# Reading a Nanobody Interface on SUMO, Mutation by Mutation

The target is small ubiquitin-related modifier (SUMO) from Bilateria.

Target sequence: MGDEKKSNETEHINLKVLGQDNAVVQFKIKKHTPLRKLMGAYCERAGLSMQVVRFRFDGTPINETDTPTSLGMEEGDTIEVYQQQTGGYC

Starting nanobody, the first working design, numbered sequentially from its first residue: QVQLQESGGGLVQAGGSLRLSCAASGRTSSIIMMAWFRQTPGKEREFVAAIILEDDIELYADSVKGRLTISRGNAKNTVSLQMNVLKPDDTAVYYCAATDSKSLYGYQYWGQGTQVTVSS

Here is the predicted structure of the unmutated complex.
Amino acid sequence: MGDEKKSNETEHINLKVLGQDNAVVQFKIKKHTPLRKLMGAYCERAGLSMQVVRFRFDGTPINETDTPTSLGMEEGDTIEVYQQQTGGYC
Amino acid sequence: QVQLQESGGGLVQAGGSLRLSCAASGRTSSIIMMAWFRQTPGKEREFVAAIILEDDIELYADSVKGRLTISRGNAKNTVSLQMNVLKPDDTAVYYCAATDSKSLYGYQYWGQGTQVTVSS
Repeated sequence: MGDEKKSNETEHINLKVLGQDNAVVQFKIKKHTPLRKLMGAYCERAGLSMQVVRFRFDGTPINETDTPTSLGMEEGDTIEVYQQQTGGYC
Repeated sequence: QVQLQESGGGLVQAGGSLRLSCAASGRTSSIIMMAWFRQTPGKEREFVAAIILEDDIELYADSVKGRLTISRGNAKNTVSLQMNVLKPDDTAVYYCAATDSKSLYGYQYWGQGTQVTVSS
């Protein structure tokens, strides 16, 4: 078995990010990593601007400084991405 | 100003494994993310996996869950894709891509691709 248990507090968590097209991206990040980094990486992968999308967990907007730990996320939890209406706005 | 070189492709039987590698050269200090995409003839390129070099954040397409693993290589600005339990559907040209810190979107640098063929 021999799993790595040395740094459970800093261990990684696997999260899903569900996009508008029903595509799922799996993320592996540390439990204390600010979720703004996950949001940025998602946008870079997709070629999207952070200004046109919003990220929610359990219907609640995710703040830049939230972490998987601060939001009580568990292995396999899902973050939802919604497109913000941007017509006519800069 | 950034060149990406893939290696490790080849022919493998279903259930087998391959390890792809991508090395970045040139003005690599501005690279923030490296990724793997794959493409079969007649289809759009499909995202496979990516890693944020500074933050050790890994991203994966759902279709490769648990079978493909991206990691940093031993050399600076080198990434690997460990491919396990390969299926014929994994047959594709695999491209390494990189995102520059000066760009807000997308991938600006692409390798020439390496063929992976999975036979049954």

Every structure and binding effect described here was computed, with a model's own scoring of the interface as the judge, and nothing was measured.

## D55R, D56N and I57L

This mutant changed three neighbors in CDR2 of the binder. D55 lay against the target's helix residue K37 and formed a salt bridge with it. D56 came only lightly near K28, on a target strand. I57 rested on F27, I29 and K37, a largely hydrophobic patch. The mutations reversed the charge at 55, removed it at 56, and reshaped the hydrophobic side chain at 57.

The mutant was predicted to bind far worse, and the working design stayed as it was. The model did not settle on a dependable placement, so there were no new contacts to compare. A likely contributor is D55R, which would set a positive charge against the positive K37, but the three mutations were not separated.

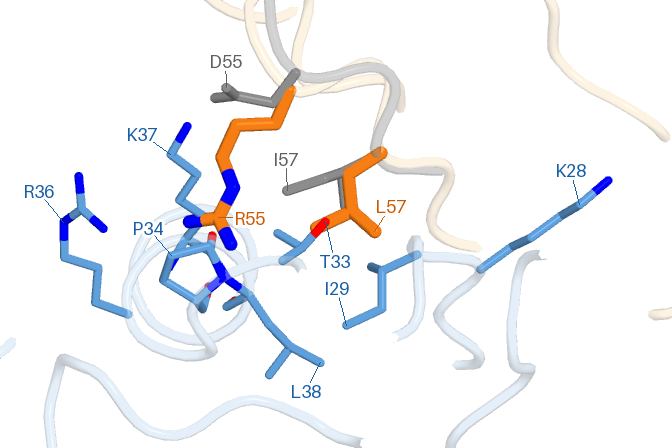
Binder mutations I57L and D55R laid onto the earlier design's pose near target residues I29, T33 and K37, with old side chains gray, new ones orange and the target blue. Each close-up shows one of several predicted models, with close polar atoms joined by dashes; the text follows the consensus of the predictions, so the two can differ.

## S103D and Y105I

Both mutations fell in CDR3. S103 sat at the edge of the interface, just within reach of the target's helix residue E44. Y105 lay against L48 and S49 of the target and made a hydrogen bond to S49. The mutant put a negative charge at 103 and exchanged the aromatic, polar tyrosine for a purely hydrophobic isoleucine.

Predicted binding was essentially unchanged, so neither mutation was kept. D103 had no steady contact with the target, and I105 only skimmed E44. The lost tyrosine contacts may have mattered little, or the two mutations may have offset each other; the pair cannot say which.

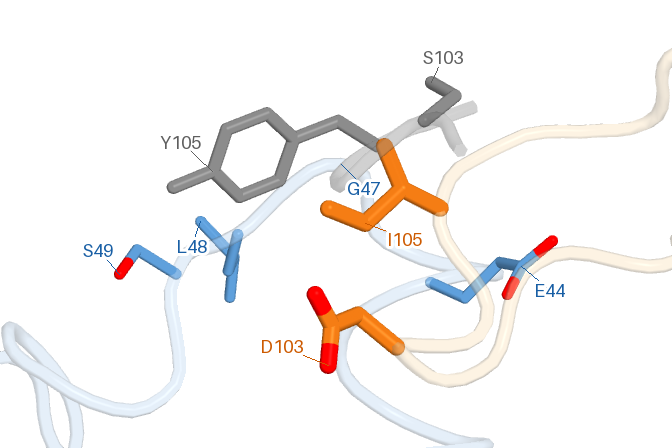
Binder mutations Y105I and S103D near target residues E44, G47, L48 and S49.

## M33I, K102H and Y105I

Here Y105I was tried again in different company. M33, in CDR1, lay against the target's E44, while K102, in CDR3, had no steady contact. Y105 still had its contacts with L48 and S49, including the hydrogen bond to S49.

This mutant ranked higher, and all three mutations were carried into the working design. The binder's pose shifted. I33 lost contact with the target, H102 came loosely near E44, and I105 now lay against R45. The neighboring L104, itself unchanged, gained contacts with E44 and R45, while L59 in CDR2 gave up V25 and A41. A plausible reason for the gain is the new hydrophobic contact made by I105 and L104 with the carbon-rich part of R45's side chain, though no single mutation can be credited.

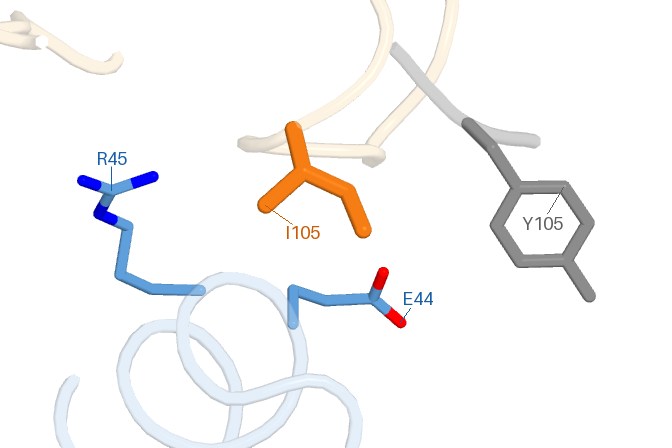
Binder mutation Y105I near target residues E44 and R45, with the old binder laid onto the new pose.

## D56T, L104S and I105T

This mutant replaced one charged and two hydrophobic side chains with small polar ones. In the working design, D56 of CDR2 lay against K30. In CDR3, L104 nestled among A41, E44 and R45, and I105 rested on R45.

A large predicted loss followed, and the mutations were dropped. After another shift in pose, T56 was only loosely near K28, S104 merely grazed E44, and T105 hovered by E44 and G47. L59 regained V25 and A41, and D62 gained a backbone-to-backbone hydrogen bond with V24, yet the mutant still ranked far lower. Serine and threonine probably offered too little hydrophobic surface to replace what 104 and 105 had supplied.

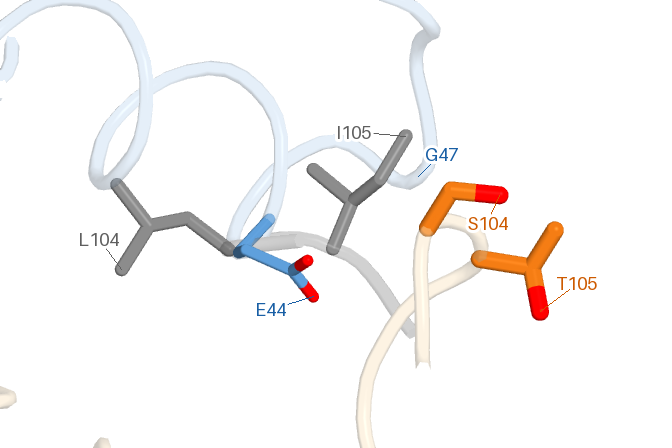
Binder mutations L104S and I105T near target residues E44 and G47, with the old binder laid onto the new pose.

## L59K and L104T

These mutations altered a leucine in each of two loops. L59, in CDR2, lay against the target's F27. L104, in CDR3, covered A41, E44 and R45. Lysine brought a positive charge to the first position, and threonine a smaller, more polar side chain to the second.

The mutant was predicted to bind far worse and was set aside. Its modelled placement was too uncertain to yield usable contacts. The chemistry suggests a cause: a charged lysine is a poor substitute for leucine against the aromatic F27, and threonine has less hydrophobic surface than leucine. How much each contributed remains open.

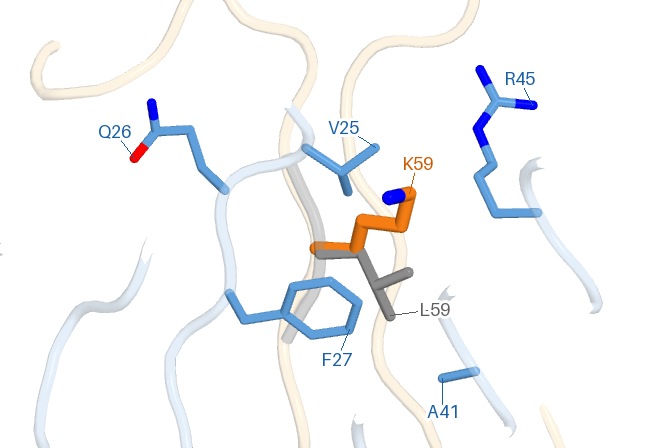
Binder mutation L59K laid onto the earlier design's pose near target residues V25, F27, A41 and R45.

## I57S and I105N

I57 of CDR2 rested on F27, I29 and K37 of the target, and I105 of CDR3 lay against R45. The mutant replaced both isoleucines with polar residues, a small serine and an amide-bearing asparagine.

Predicted binding was strongly diminished, and the working design did not change. No reliable arrangement emerged from the model, so the new contacts are unknown. Serine would be expected to leave much of the patch around F27 and I29 uncovered, which may explain part of the loss, although I105N could also have contributed.

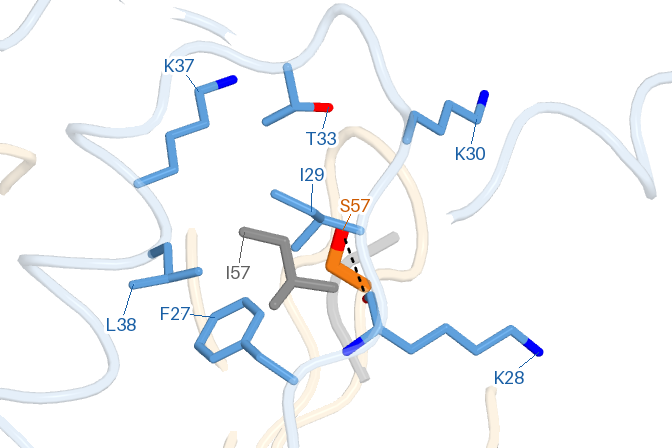
Binder mutation I57S near target residues F27, I29, T33 and K37.

## D55Q and L59F

Both changes were in CDR2. D55 held its salt bridge with the target's K37, and L59 lay against F27. Glutamine is polar but uncharged; phenylalanine stays hydrophobic but is bulkier and aromatic.

This mutant ranked far lower, and neither mutation was kept. The model again gave no trustworthy pose. Glutamine cannot form a salt bridge with K37, which offers one likely reason. The larger ring at 59 may also have fitted poorly, but the pair does not distinguish the two effects.

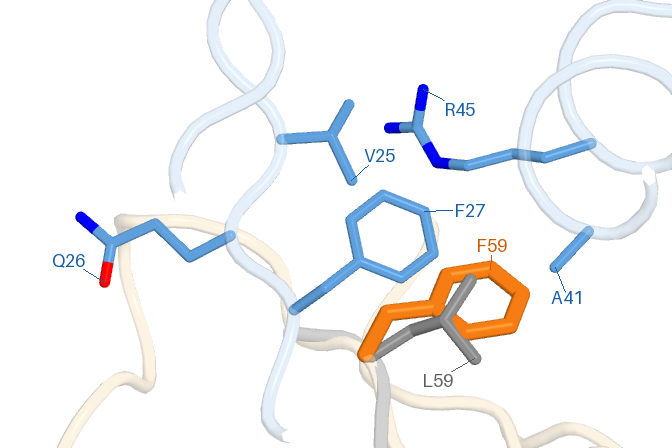
Binder mutation L59F near target residues V25, F27, A41 and R45.

## I52M, L59Q and L104K

I52, in CDR2, was only loosely near the target's A41. L59 lay against F27, and L104 in CDR3 covered A41, E44 and R45. The mutant gave 52 a longer, flexible hydrophobic side chain, 59 a polar amide, and 104 a positive charge.

The result was a large predicted loss, so the working design was retained. The pose shifted: M52 now lay against A41, and Q59 reached both F27 and A41, but K104 only brushed E44. Extra contacts in CDR2 did not rescue the mutant. The loss of leucine's hydrophobic contacts at 104 is a reasonable suspect, even though lysine's charge is opposite to that of E44.

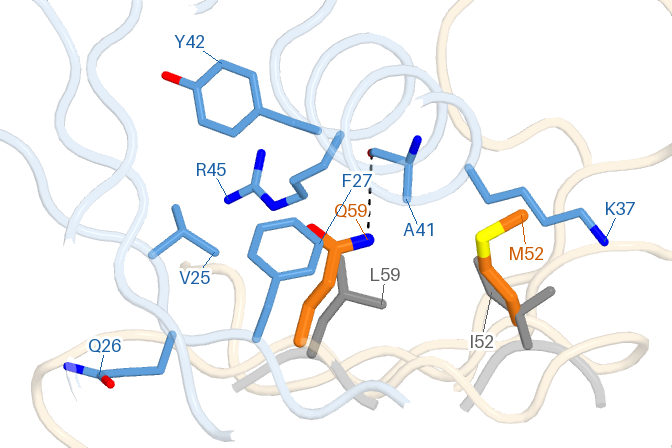
Binder mutations L59Q and I52M near target residues F27, A41 and R45.

## S101T and G106N

Neither CDR3 position had a steady contact with the target. Threonine added a small hydrophobic group at 101, and asparagine put a polar side chain where glycine had none at 106.

The mutant was predicted to bind better, and both mutations joined the working design. T101 and N106 still did not touch the target. Elsewhere, L59 added V25 to its contacts, and Y60 came to rest against Q26. The mutations may have acted indirectly, through the shape of the loop, but the contacts do not show how, nor which of the two mattered.

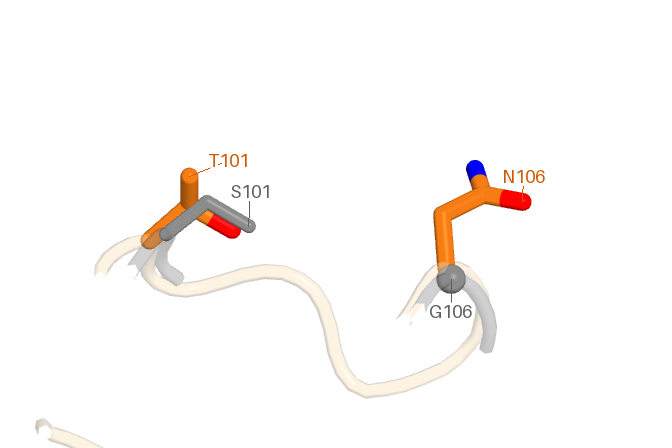
Binder mutations S101T and G106N, with no target residue close enough to be drawn.

## S103D and I105R

S103D returned, now alongside a mutation of I105. S103 was marginally near E44, while I105 lay against both E44 and R45. The mutant thus placed a negative charge at one CDR3 position and a long, positive side chain at the other.

Predicted binding held level, and the working design kept S103 and I105. D103 sat close to the like-charged E44. R105 remained against R45 and also reached G47. Arginine's length may have preserved contact at 105 despite the like charge of R45, leaving no clear net change.

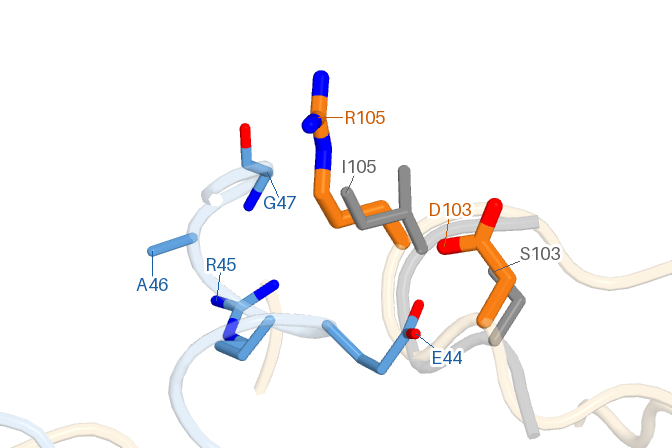
Binder mutations I105R and S103D near target residues E44, R45 and G47.

## L59P and L104F

By this stage L59 touched V25, F27 and A41. L104 touched A41, E44 and R45, and its backbone made a hydrogen bond to R45. The mutant introduced a rigid proline in CDR2 and a bulky aromatic ring in CDR3.

It was predicted to bind far worse, and both leucines were retained. No dependable pose was available for comparison. Both replacements are hydrophobic, so lost hydrophobic character alone is an unlikely explanation; a poor match in shape is more plausible, at one position or both.

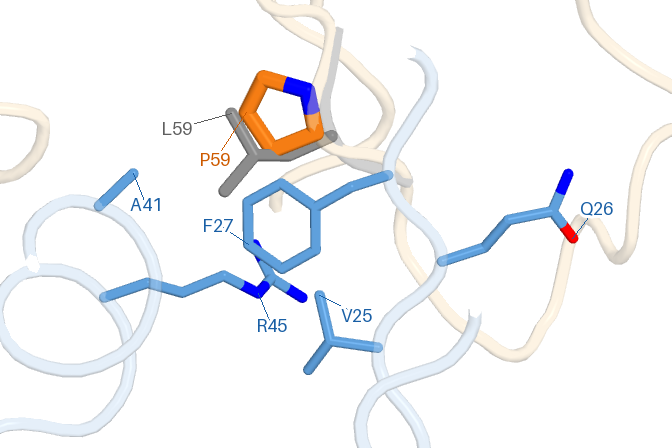
Binder mutation L59P near target residues V25, F27, A41 and R45.

## S103N and L104V

These adjacent CDR3 mutations were modest in size. S103 was just in range of E44. L104 lay over A41, E44 and R45, with its backbone hydrogen-bonded to R45. Asparagine kept 103 polar and uncharged, while valine kept 104 hydrophobic but made it shorter.

Even so, the mutant ranked far lower and was not adopted. N103 remained marginal. V104 kept E44 and R45 but lost A41 and the backbone hydrogen bond, while I57 picked up a contact with T33. Valine's shorter side chain probably reached less of the target's helix, though S103N was not tested alone.

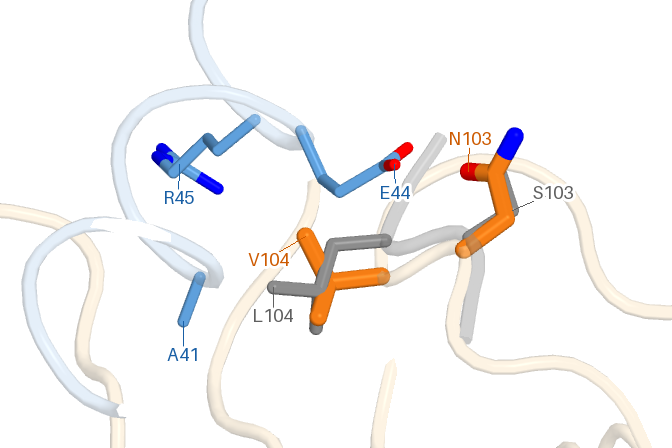
Binder mutations L104V and S103N near target residues A41, E44 and R45.

## S103D and Y107F

S103D was tried once more, this time with a mutation at 107, also in CDR3. S103 was at the fringe of E44, and Y107 had no steady contact with the target. Phenylalanine kept tyrosine's aromatic ring but removed its hydroxyl group.

This mutant was predicted to boost binding, and both mutations entered the working design. D103 again sat near E44, where two negative charges would ordinarily repel, and F107 still did not touch the target. The contacts therefore leave the gain unexplained. An effect within the binder's own loop is possible, but the pair does not assign credit to either mutation.

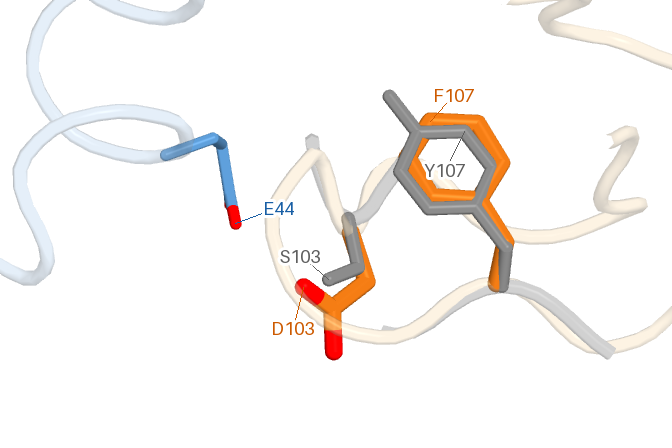
Binder mutations S103D and Y107F near target residue E44.

## D55F, D56E and E58Q

Three acidic CDR2 positions changed together. D55 held its salt bridge with K37. D56 lay against K30 and made a hydrogen bond to H12. E58 lay against K28, while its backbone paired with that of K28. The mutant made 55 aromatic, lengthened the acid at 56, and neutralized 58.

It ranked lower, a clear loss but not a large one, and the working design was unchanged. F55 still lay against K37 but without a salt bridge. E56 gained a salt bridge with K30 and lost the hydrogen bond to H12. Q58 kept its contacts with K28, and I57 added T33. The loss of negative charge beside K37 and K28 probably outweighed the new salt bridge.

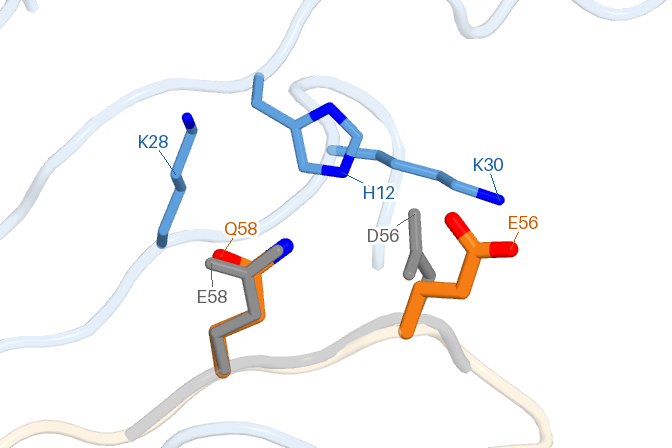
Binder mutations E58Q and D56E near target residues H12, K28 and K30.

## I57V, E58H and I105S

I57 rested on F27, I29 and K37. E58 lay against K28 and shared a backbone-to-backbone hydrogen bond with it. I105, in CDR3, lay against R45. The mutant trimmed the first side chain, replaced the acid at 58 with an imidazole ring, and made 105 small and polar.

The outcome was a plain predicted loss, and none of the mutations was carried forward. V57 kept F27 and I29 but no longer reached K37. H58 preserved both contacts with K28, whereas S105 only skirted E44. Smaller side chains at 57 and 105 likely gave up useful contact area, with the share of each unknown.

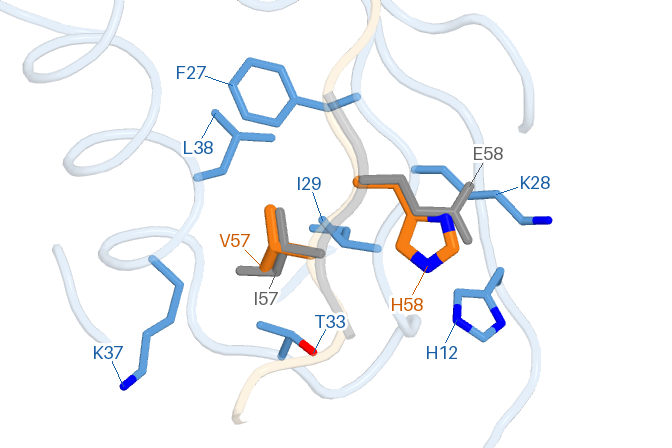
Binder mutations I57V and E58H near target residues F27, K28, I29 and K37.

## D55V and I105L

D55 of CDR2 again brought its salt bridge to K37, and I105 of CDR3 its contact with R45. Valine removed the charge at 55, while leucine kept 105 hydrophobic and similar in size.

The mutant was predicted to bind far worse, and D55 and I105 stayed. V55 still rested against K37, and L105 still rested against R45. With those contacts preserved, the missing salt bridge at 55 is the most visible difference and a likely cause, although a subtler misfit of leucine cannot be excluded.

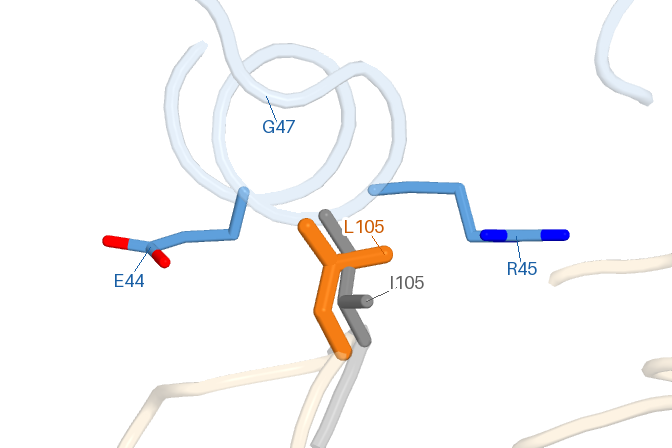
Binder mutation I105L near target residues E44, R45 and G47.

## D55Y, E58K and L104Y

D55 formed a salt bridge with K37, E58 lay against K28 with its backbone hydrogen bond, and L104 covered A41, E44 and R45 while its backbone bonded to R45. The mutant placed tyrosines at 55 and 104 and reversed the charge at 58.

A large predicted loss resulted, and the working design was kept. Y55 lay against K37 and made a hydrogen bond to it. K58 retained only the backbone hydrogen bond with K28. Y104 touched E44 alone, and the unchanged I105 lost R45. Like charges at K58 and K28, together with the reduced contact around 104, may account for the drop; the hydrogen bond from Y55 did not make up for it.

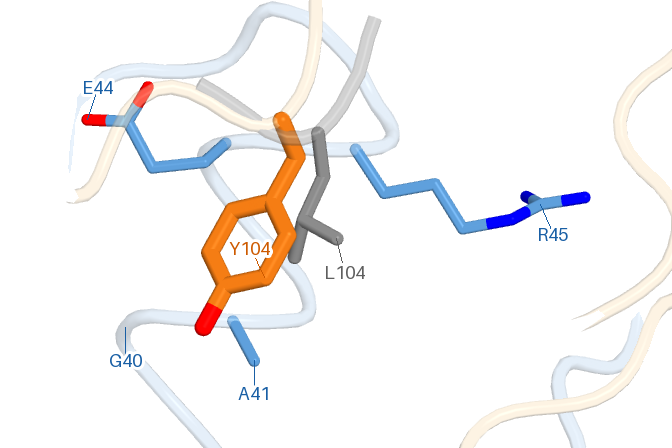
Binder mutation L104Y near target residues A41, E44 and R45.

## D55N and I105F

The mutant replaced D55, the salt-bridge partner of K37, with its uncharged amide counterpart. It also exchanged I105, which lay against R45, for a larger aromatic residue.

It ranked far lower, and neither mutation was adopted. The predicted arrangement was too unsure to supply contacts. Asparagine is close to aspartate in size but lacks its charge, so losing the salt bridge is a likely part of the explanation; the bulk of F105 may be another.

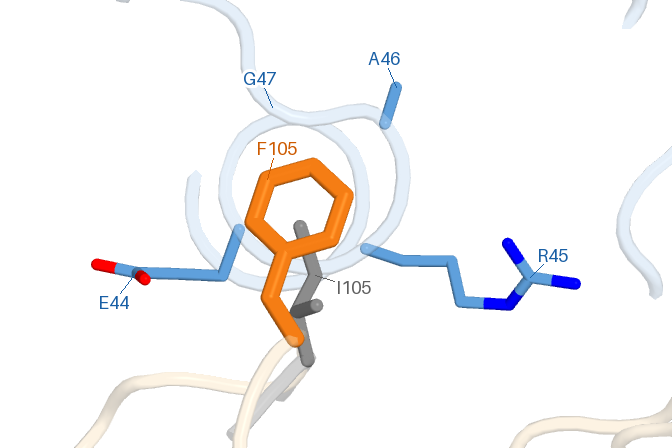
Binder mutation I105F near target residues E44, R45 and G47.

## The final design

The best design overall was the one reached with S103D and Y107F, which also carried M33I, K102H, Y105I, S101T and G106N. It was predicted to bind far better than the starting nanobody.

Final nanobody sequence: QVQLQESGGGLVQAGGSLRLSCAASGRTSSIIIMAWFRQTPGKEREFVAAIILEDDIELYADSVKGRLTISRGNAKNTVSLQMNVLKPDDTAVYYCAATDTHDLINFQYWGQGTQVTVSS

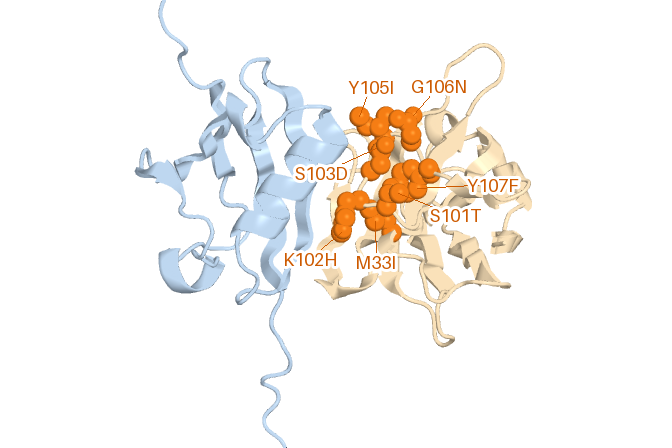
The whole final complex, with the target pale blue, the binder pale orange, and the side chains that differ from the start shown as orange spheres.

## What this target wants from a binder

The predictions favor a CDR2 that combines negative charge with hydrophobic surface. At 55, aspartate suits K37: every replacement tried, whether positive, neutral, polar or aromatic, came with a predicted loss, though always alongside other mutations. Aspartate is also favored at 56, near K30 and H12, and glutamate at 58, beside K28. The evidence there is less direct, since even a longer acid at 56 appeared only in a losing combination.

Between and beyond these acids, the favored side chains are hydrophobic and specific in shape. Isoleucine at 57 covers F27, I29 and K37, and leucine at 59 reaches V25, F27, A41 and R45. Polar, charged, bulkier or rigid substitutes at 59 all accompanied large losses.

In CDR3, leucine at 104 stands out. It meets A41, E44 and R45, and every substitute ranked far lower, including the merely shorter valine. Isoleucine at 105 is favored against R45. Arginine there held level in its one trial, while small polar residues, leucine and phenylalanine appeared only in mutants that lost.

Nearby framework residues complete the predicted interface: F47 lies against R45, Y60 pairs through its backbone with Q26, and D62 meets V24 and Q26. None of them was varied, so their importance is untested.

The gains themselves came largely from CDR3 mutations with little or no direct contact, at 101, 102, 103, 106 and 107, along with M33I and Y105I. Because they arrived in groups, their separate values are unknown. D103 calls for particular caution: it sits near the like-charged E44, and its predicted effect ranged from none to favorable depending on its partner.

The predictions therefore advise against removing the acid opposite K37, placing positive charge in CDR2 beside the target's lysines, or cutting back the hydrophobic contacts at 57, 59 and 104. They favor keeping those anchors fixed and seeking improvement in the surrounding CDR3 positions.